An exposed phenylalanine on a β-strand marks the binding site on the target, a translation elongation factor EF-Tu-like GTPase from Paenibacillus. The binder is a 124-residue nanobody, numbered sequentially along its chain. All structures and outcomes described here are computed, and none has been confirmed by experiment.

Target sequence: MFTIEVEDVFEAQGKGGVIAGRILNNSSILKVGDNLISSEDDGVSIPVKQIQLMNYEVGIQNIKHIGILTNVSVTSLREHVGKRLHKK

Starting binder sequence: QVQLQESGGGLVQAGGSLRLSCAASGRISSNGAMGWFRQAPGKEREFVAAVLEAFDATYYADSVKGRFTISRDNAKNTVFLQMNSLKPEDTAVYYCAGKESFFSLDRANAYEYWGKGTQVTVSS

This is the structural model for those sequences.
Amino acid sequence: MFTIEVEDVFEAQGKGGVIAGRILNNSSILKVGDNLISSEDDGVSIPVKQIQLMNYEVGIQNIKHIGILTNVSVTSLREHVGKRLHKK
Amino acid sequence: QVQLQESGGGLVQAGGSLRLSCAASGRISSNGAMGWFRQAPGKEREFVAAVLEAFDATYYADSVKGRFTISRDNAKNTVFLQMNSLKPEDTAVYYCAGKESFFSLDRANAYEYWGKGTQVTVSS
């Protein structure tokens, strides 16, 4: 299972919305081409276009944060801030 | 340790434009961000804008959206803030800041590197 809490969203000009997420569960791997879904809204499916994993500079090897480029507008992504998304 | 140096501040009439520059003495992480804060006398330092290397994403305070544009020149470790349609309430010392992650972009205490500031004064 792969689950994030959406902490913030940003615009990548000309590309779509970016999700900045805190990883809550990473027992499976999120890949480009996967979809993120909301347990709170069954109609939500957010395609993953690019992924950037965040490692802290102090030598910590655990990945706690993830950046996810989507083709979904930042306006639509804002509805998920503070909420959870998971891999379908 | 990265050092940041602002330039481009000055006096301008309302409705005018200024372009601020921030040169970094070294590279900030590819997961990092550079941005701008501002502080008017007697006020708390407030977030203005940030740019991330990741995905070329940008983030703006509501008060400057549509008027200010942040950009960067990776070849020179330089960030720019184009400020258009300036108002007297934009008068402040503008600070360049940098951090090694792109979380908490709007919180000054999350930024690790700071410039000395450049004064922007907008007359009515």

That phenylalanine, target F10, is surrounded by binder L52 and Y59 from CDR2 and F102 and L105 from CDR3. Binder F55, in CDR2, lies across the neighbouring strands, while N31, in CDR1, reaches target Q52 and M54. Each variant is compared with the baseline, the best design so far, which is initially the starting sequence.

S29R+T58A+F103V alters a CDR1 serine with no steady contact, a CDR2 threonine whose backbone pairs with target E11, and a CDR3 ring touching target E7, A20, G21, M54 and H65. The predicted binding outlook is neutral. The backbone pairing moves to target Q13, V103 meets target Y56, and binder N31 loses its hydrogen bond to target Q52. Gains and losses may cancel, and the baseline stays.

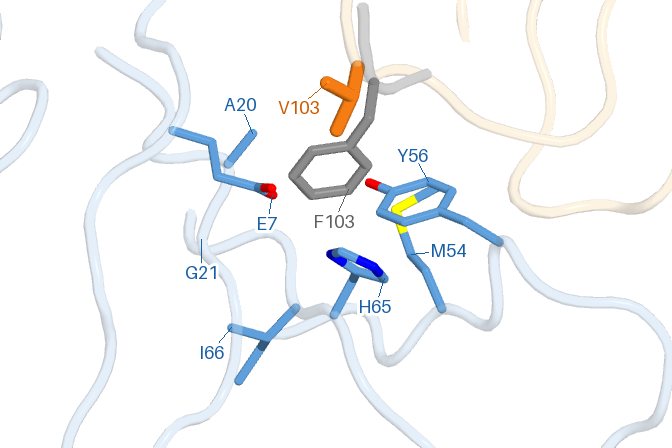
F103V is shown near target E7, A20, M54, Y56 and H65, with the old side chain gray, the new one orange and target residues blue. Each close-up shows one of several predicted models, with close polar atoms joined by dashes; some don't hold up in repeat predictions, and the text doesn't count them.

Y59P+F103L replaces the tyrosine against target F10 and the same CDR3 ring. The variant gains predicted affinity and becomes the baseline. P59 still meets target F10, L103 retains target M54 and H65, and binder T58 gains a hydrogen bond to target Q13. Neither position appears to need an aromatic ring, although their contributions cannot be separated.

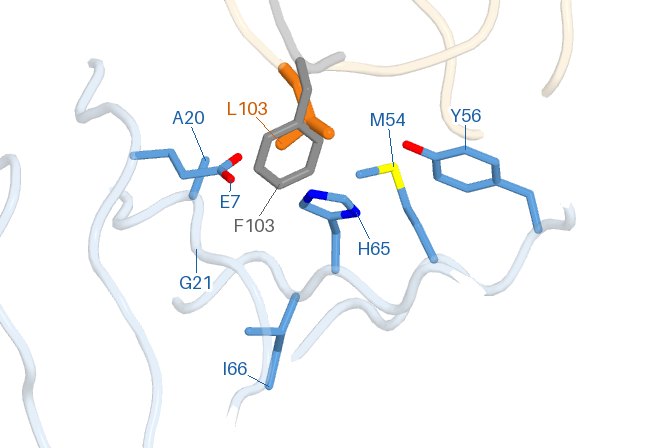
F103L is shown with target E7, A20, M54 and H65.

N31Y puts a large ring in place of the amide that hydrogen-bonds to target Q52 and touches M54. With this substitution, the baseline is expected to be matched, and it is retained. Y31 keeps the contact with target M54 without the hydrogen bond, suggesting that this bond is replaceable.

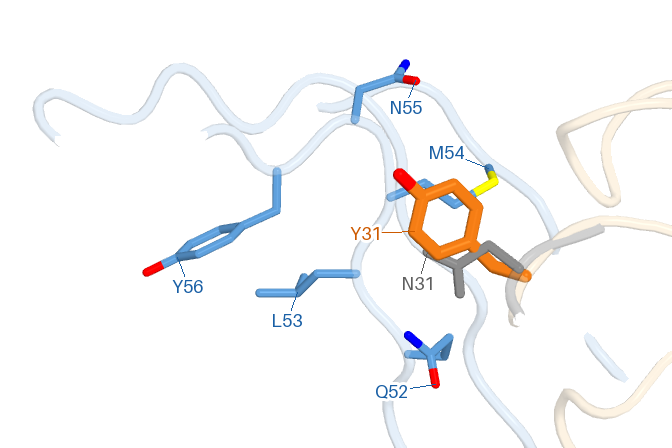
N31Y is shown beside target Q52, M54 and Y56.

N31D+P59V+S101T changes that asparagine, the proline against target F10 and a CDR3 serine against target M54. Modelled binding is better than that of the baseline, and all three are carried forward. D31 and V59 preserve their predecessors' contacts, while T101 meets target Y56. Binder F55 adds target I51 and T58 now pairs backbone to backbone with target Q13, although binder D56 loses a salt bridge to target K15. A closer fit of CDR2 may explain the gain, which cannot be assigned to one substitution.

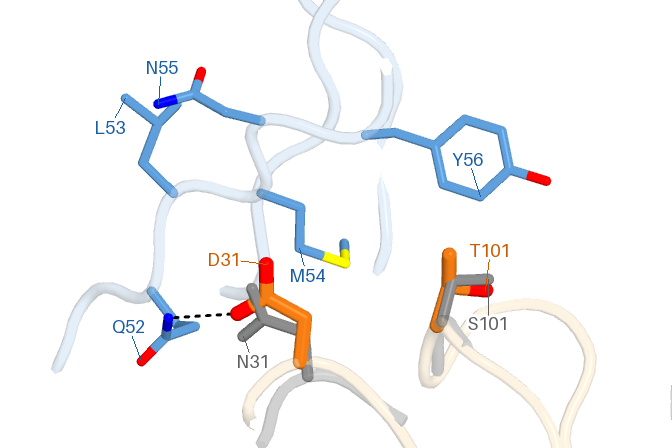
N31D and S101T are shown with target Q52, M54, N55 and Y56.

L52N+T58S+V59Y changes the CDR2 side chains against target F10 and the threonine paired with target Q13. This variant is predicted to be a weaker binder than the baseline. S58 keeps the pairing and Y59 spreads over target F10, E11 and A12, but N52 has no steady contact and binder F102 leaves target F10. A polar amide at 52 probably loosens the hydrophobic cluster around that ring.

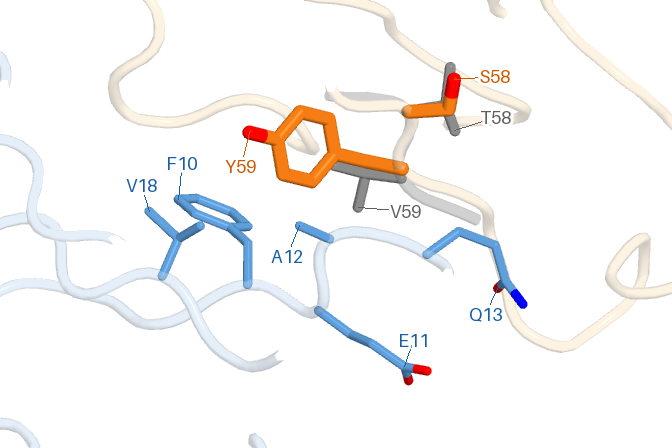
V59Y and T58S are shown along target F10, E11, A12 and Q13.

T101I makes the CDR3 side chain against target Y56 larger and nonpolar. The computed outlook is neutral, so threonine stays. I101 reaches both target M54 and Y56, while binder L103 trades target M54 for A20, which suggests that packing is merely redistributed.

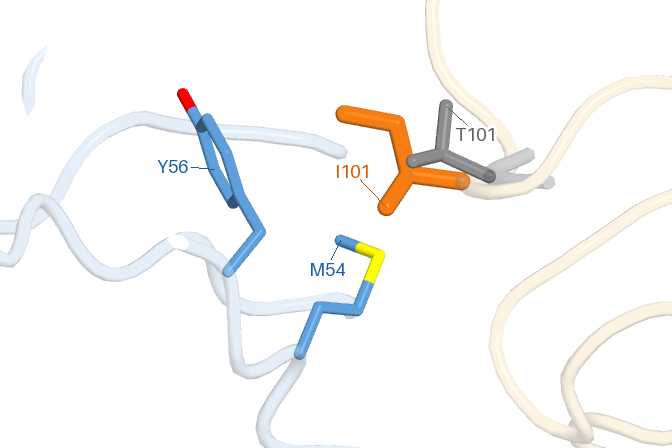
T101I is shown with target M54 and Y56.

D31A+L105Y trims the aspartate contacting target Q52 and M54 and enlarges a leucine against target F10. The variant loses much of its predicted affinity. Y105 still touches target F10, but A31 has no steady partner and binder T58 and Y60 release target Q13. The binder appears to shift, whether from lost CDR1 contact, added CDR3 bulk or both.

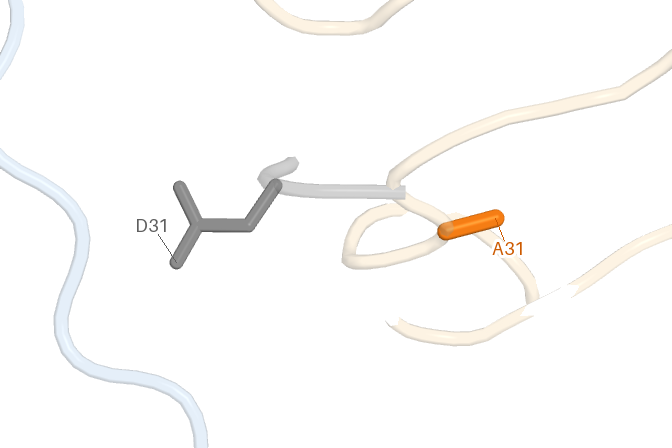
D31A is shown with the old binder laid onto the new pose and no target residue close enough to draw.

F55H+D56L acts on adjacent CDR2 residues. F55 contacts target V18, Q50, I51, Q52, G67, I68 and L69 and makes a backbone hydrogen bond to target K15, which D56 only grazes. If the pair goes in, the baseline is expected to remain by far the better binder. No reliable pose emerges. Histidine is plausibly too polar for this largely hydrophobic patch, though D56L may contribute.

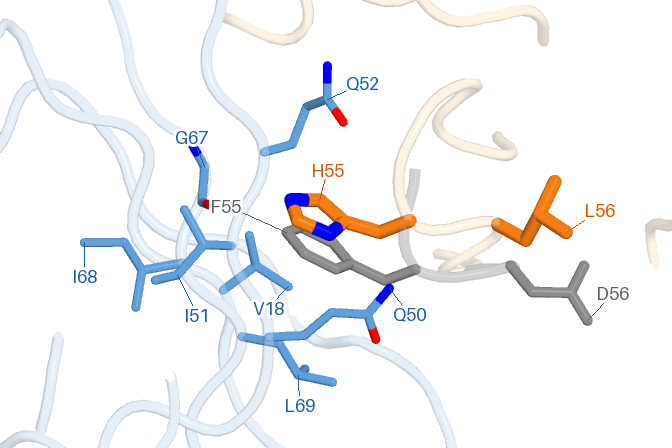
F55H and D56L are shown with target V18, Q50, Q52 and L69.

L52M+F55L+F102Y changes the leucine against target F10, the same CDR2 ring, and the CDR3 ring contacting target F10, Q52, M54 and G67. Predicted binding is far worse than that of the baseline, and the binder cannot be placed with confidence. Leucine may cover the strands less fully than a flat ring, and the hydroxyl of Y102 may be hard to bury.

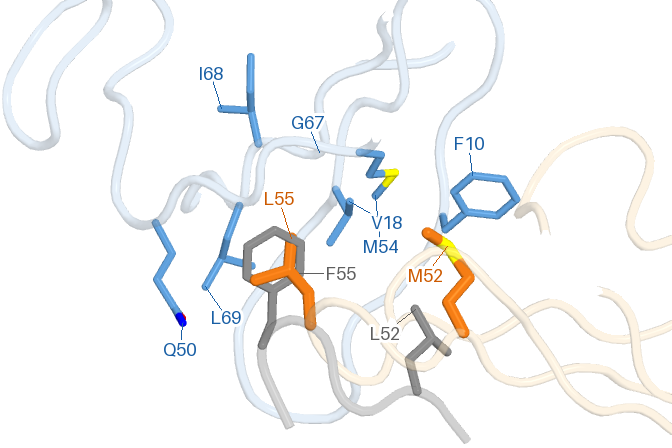
F55L and L52M are shown with target F10, V18, Q50 and L69.

D31S+F55P shortens the side chain bonded to target Q52 and replaces the ring over target V18 and L69. This variant is modelled as a much weaker binder than the baseline, with no dependable contacts. Proline removes the aromatic surface and constrains the backbone, and either could unseat CDR2; the share of D31S is unknown.

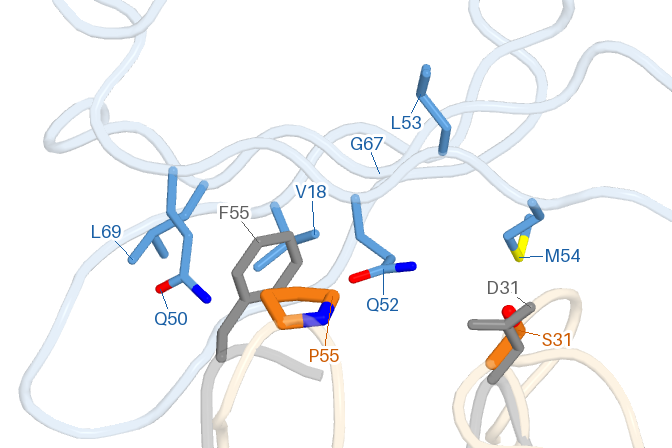
F55P and D31S are shown with target V18, Q52, M54 and L69.

L52M+L103K replaces one leucine against target F10 and another against target M54 and H65. The predicted outlook is negative. M52 keeps its contact, while K103 gives up the leucine's partners for a salt bridge with target E7. That charge pair may not repay the lost packing and the cost of desolvation, although the more flexible methionine could also be responsible.

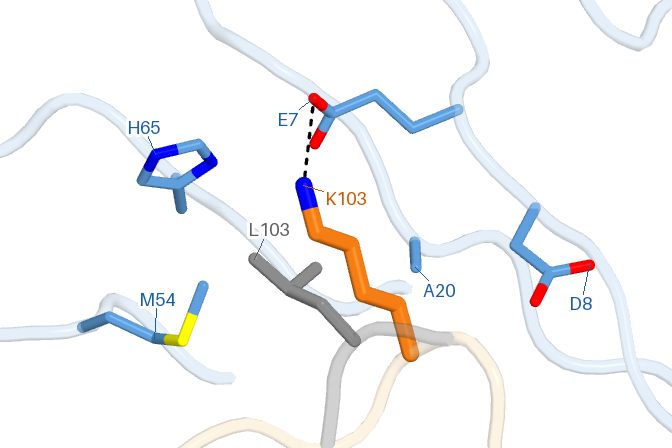
L103K is shown near target E7, D8, M54 and H65.

F55A+T58S+F102Y removes the ring over target V18 and L69, trims the threonine paired with target Q13, and adds a hydroxyl to the ring between target F10 and M54. Computed affinity falls sharply, and no trustworthy pose remains. Since S58 preserves the backbone pairing in an earlier variant, the two ring substitutions are the likelier causes.

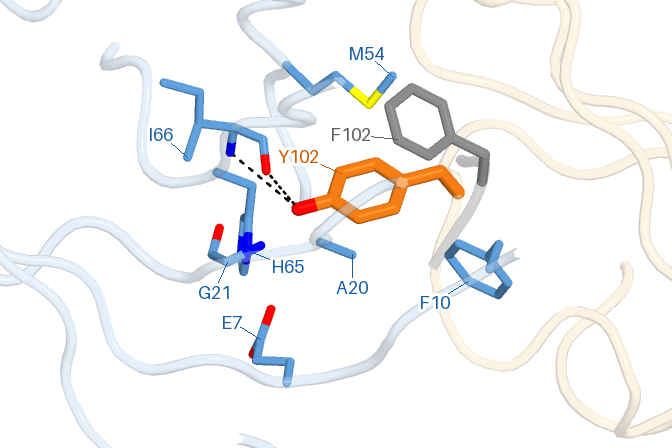
F102Y is shown with target F10, A20, M54 and H65.

E112R reverses the charge of a CDR3 residue with no steady target contact. With this substitution, the binder is expected to match the baseline, which is kept. R112 also finds no lasting partner, consistent with a position outside the interface.

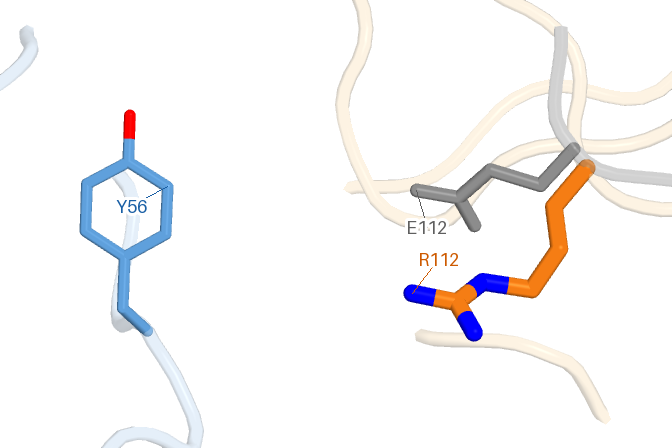
E112R is shown with target Y56.

A54P+F55L+S104V changes a CDR2 alanine against target Q52, the adjacent ring over the strands, and a CDR3 serine that brushes target D8. Modelled binding is far worse than that of the baseline, and the pose is uncertain. F55L recurs here with different companions, which points toward loss of the ring, though proline could also distort the loop.

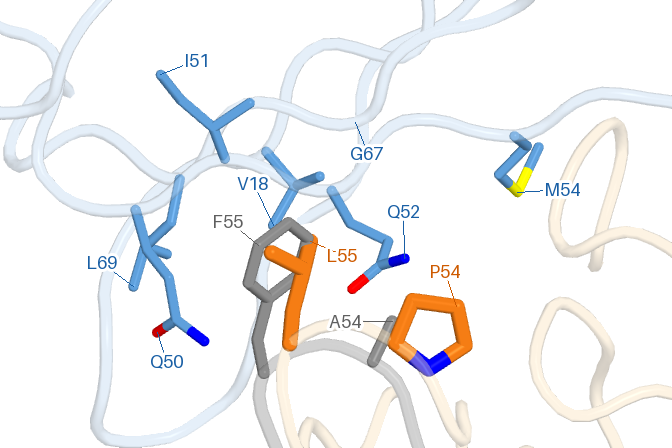
F55L and A54P are shown with target V18, Q50, Q52 and L69.

F102I puts a smaller, branched side chain in place of the ring contacting target F10, Q52, M54 and G67. The variant is predicted to be a stronger binder than the baseline and replaces it. I102 keeps target F10 and M54 and adds A20. Binder D31 loses its hydrogen bond to target Q52 but reaches Y56, and binder L103 exchanges target M54 for E7. A compact aliphatic group probably fits this nonpolar surface better than a ring.

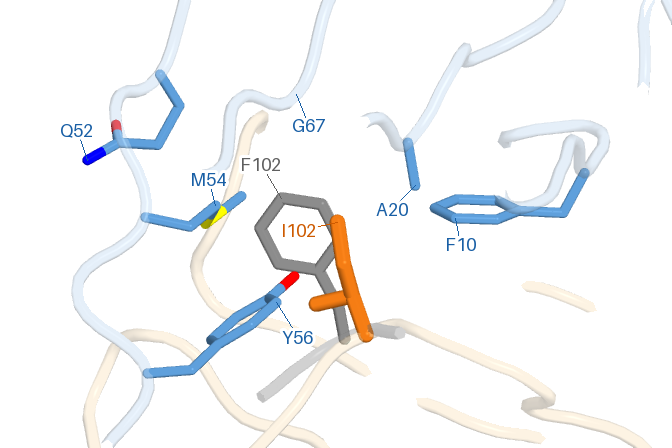
F102I is shown among target F10, A20, Q52, M54 and G67.

L52E+V59E places carboxylates at two CDR2 positions that rest against target F10. The variant suffers a large loss of predicted affinity and has no credible pose. Burying charge against a phenyl ring is likely costly, and nearby target E11 may add repulsion.

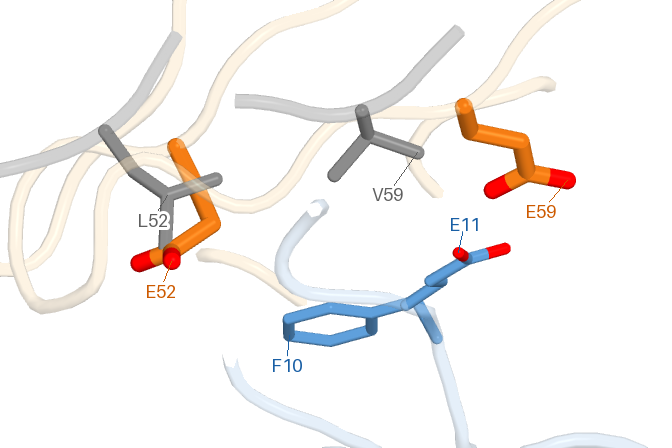
V59E and L52E are shown beside target F10 and E11.

F55V+I102W shrinks the side chain over target V18 and L69 and enlarges the one against target F10, A20 and M54. If both go in, the baseline is expected to be much the better binder. The complex is not reliably modelled. Valine may leave its patch underfilled while tryptophan crowds the other.

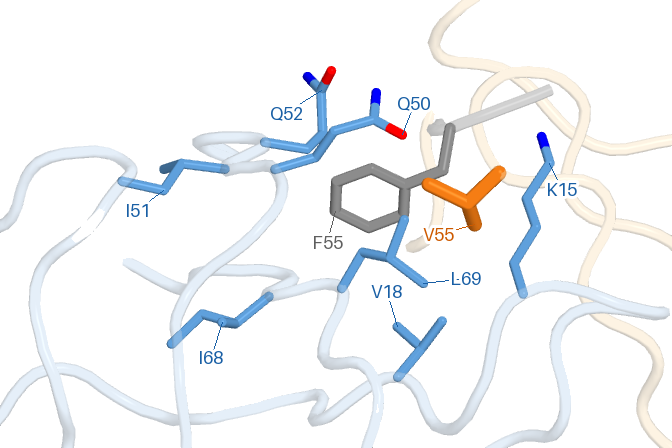
F55V is shown with target K15, V18, Q50, Q52 and L69.

T101I+L103Y enlarges two CDR3 residues that touch target Y56, with L103 also touching target E7. Predicted binding is far worse than that of the baseline. I101 retains target Y56, while Y103 contacts target E7, A20 and H65 and hydrogen-bonds to H65 and the G21 backbone. These contacts do not explain the loss. T101I alone is neutral on an earlier baseline, so the tyrosine or the combination is the more likely cause.

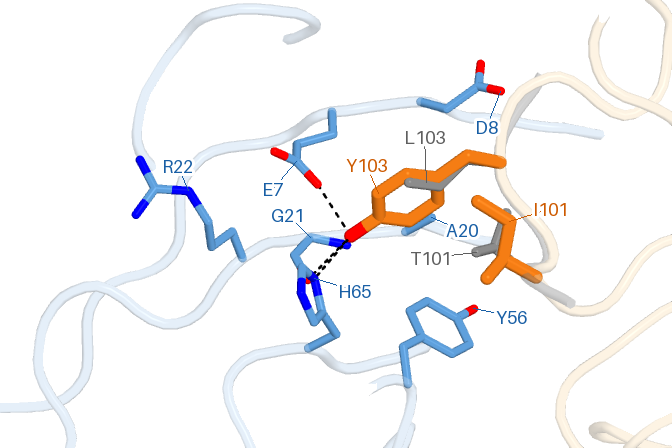
L103Y and T101I are shown with target E7, A20, G21, Y56 and H65.

The best design overall carries N31D+Y59V+S101T+F102I+F103L relative to the start. It is predicted to bind far better than the starting nanobody, and its interface is modelled with confidence.

Final binder sequence: QVQLQESGGGLVQAGGSLRLSCAASGRISSDGAMGWFRQAPGKEREFVAAVLEAFDATVYADSVKGRFTISRDNAKNTVFLQMNSLKPEDTAVYYCAGKETILSLDRANAYEYWGKGTQVTVSS

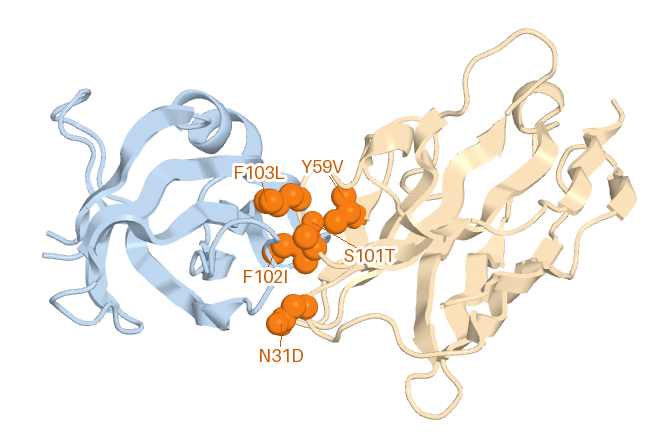
The final complex is shown with the target pale blue, the binder pale orange and side chains that differ from the start as orange spheres.

The predictions favor a binder that covers two neighbouring hydrophobic areas. The patch around target V18, G67 and L69 appears to want phenylalanine at binder position 55: every variant replacing it fares far worse, although none changes it alone. Target F10 is best enclosed by the aliphatic binder residues L52, V59, I102 and L105, with isoleucine at 102 the only gain traced to a single substitution.

Around this core, the favored design keeps binder D31 against target M54, N55 and Y56, binder T101 against target Y56, and a leucine at 103 near target E7 and Y56. Polar support comes from backbone pairing between binder T58 and target Q13, a backbone hydrogen bond from binder S104 to target D8, and a salt bridge between framework K65 and target E11. Tyrosine at 31, isoleucine at 101 and arginine at 112 are individually tolerated without benefit. On the evidence of combined substitutions, the predictions disfavor smaller or more polar residues at 55, polar or charged residues at 52, charge at 59, bulkier rings at 102 and 105, and lysine or tyrosine at 103, even when these last two form new polar bonds.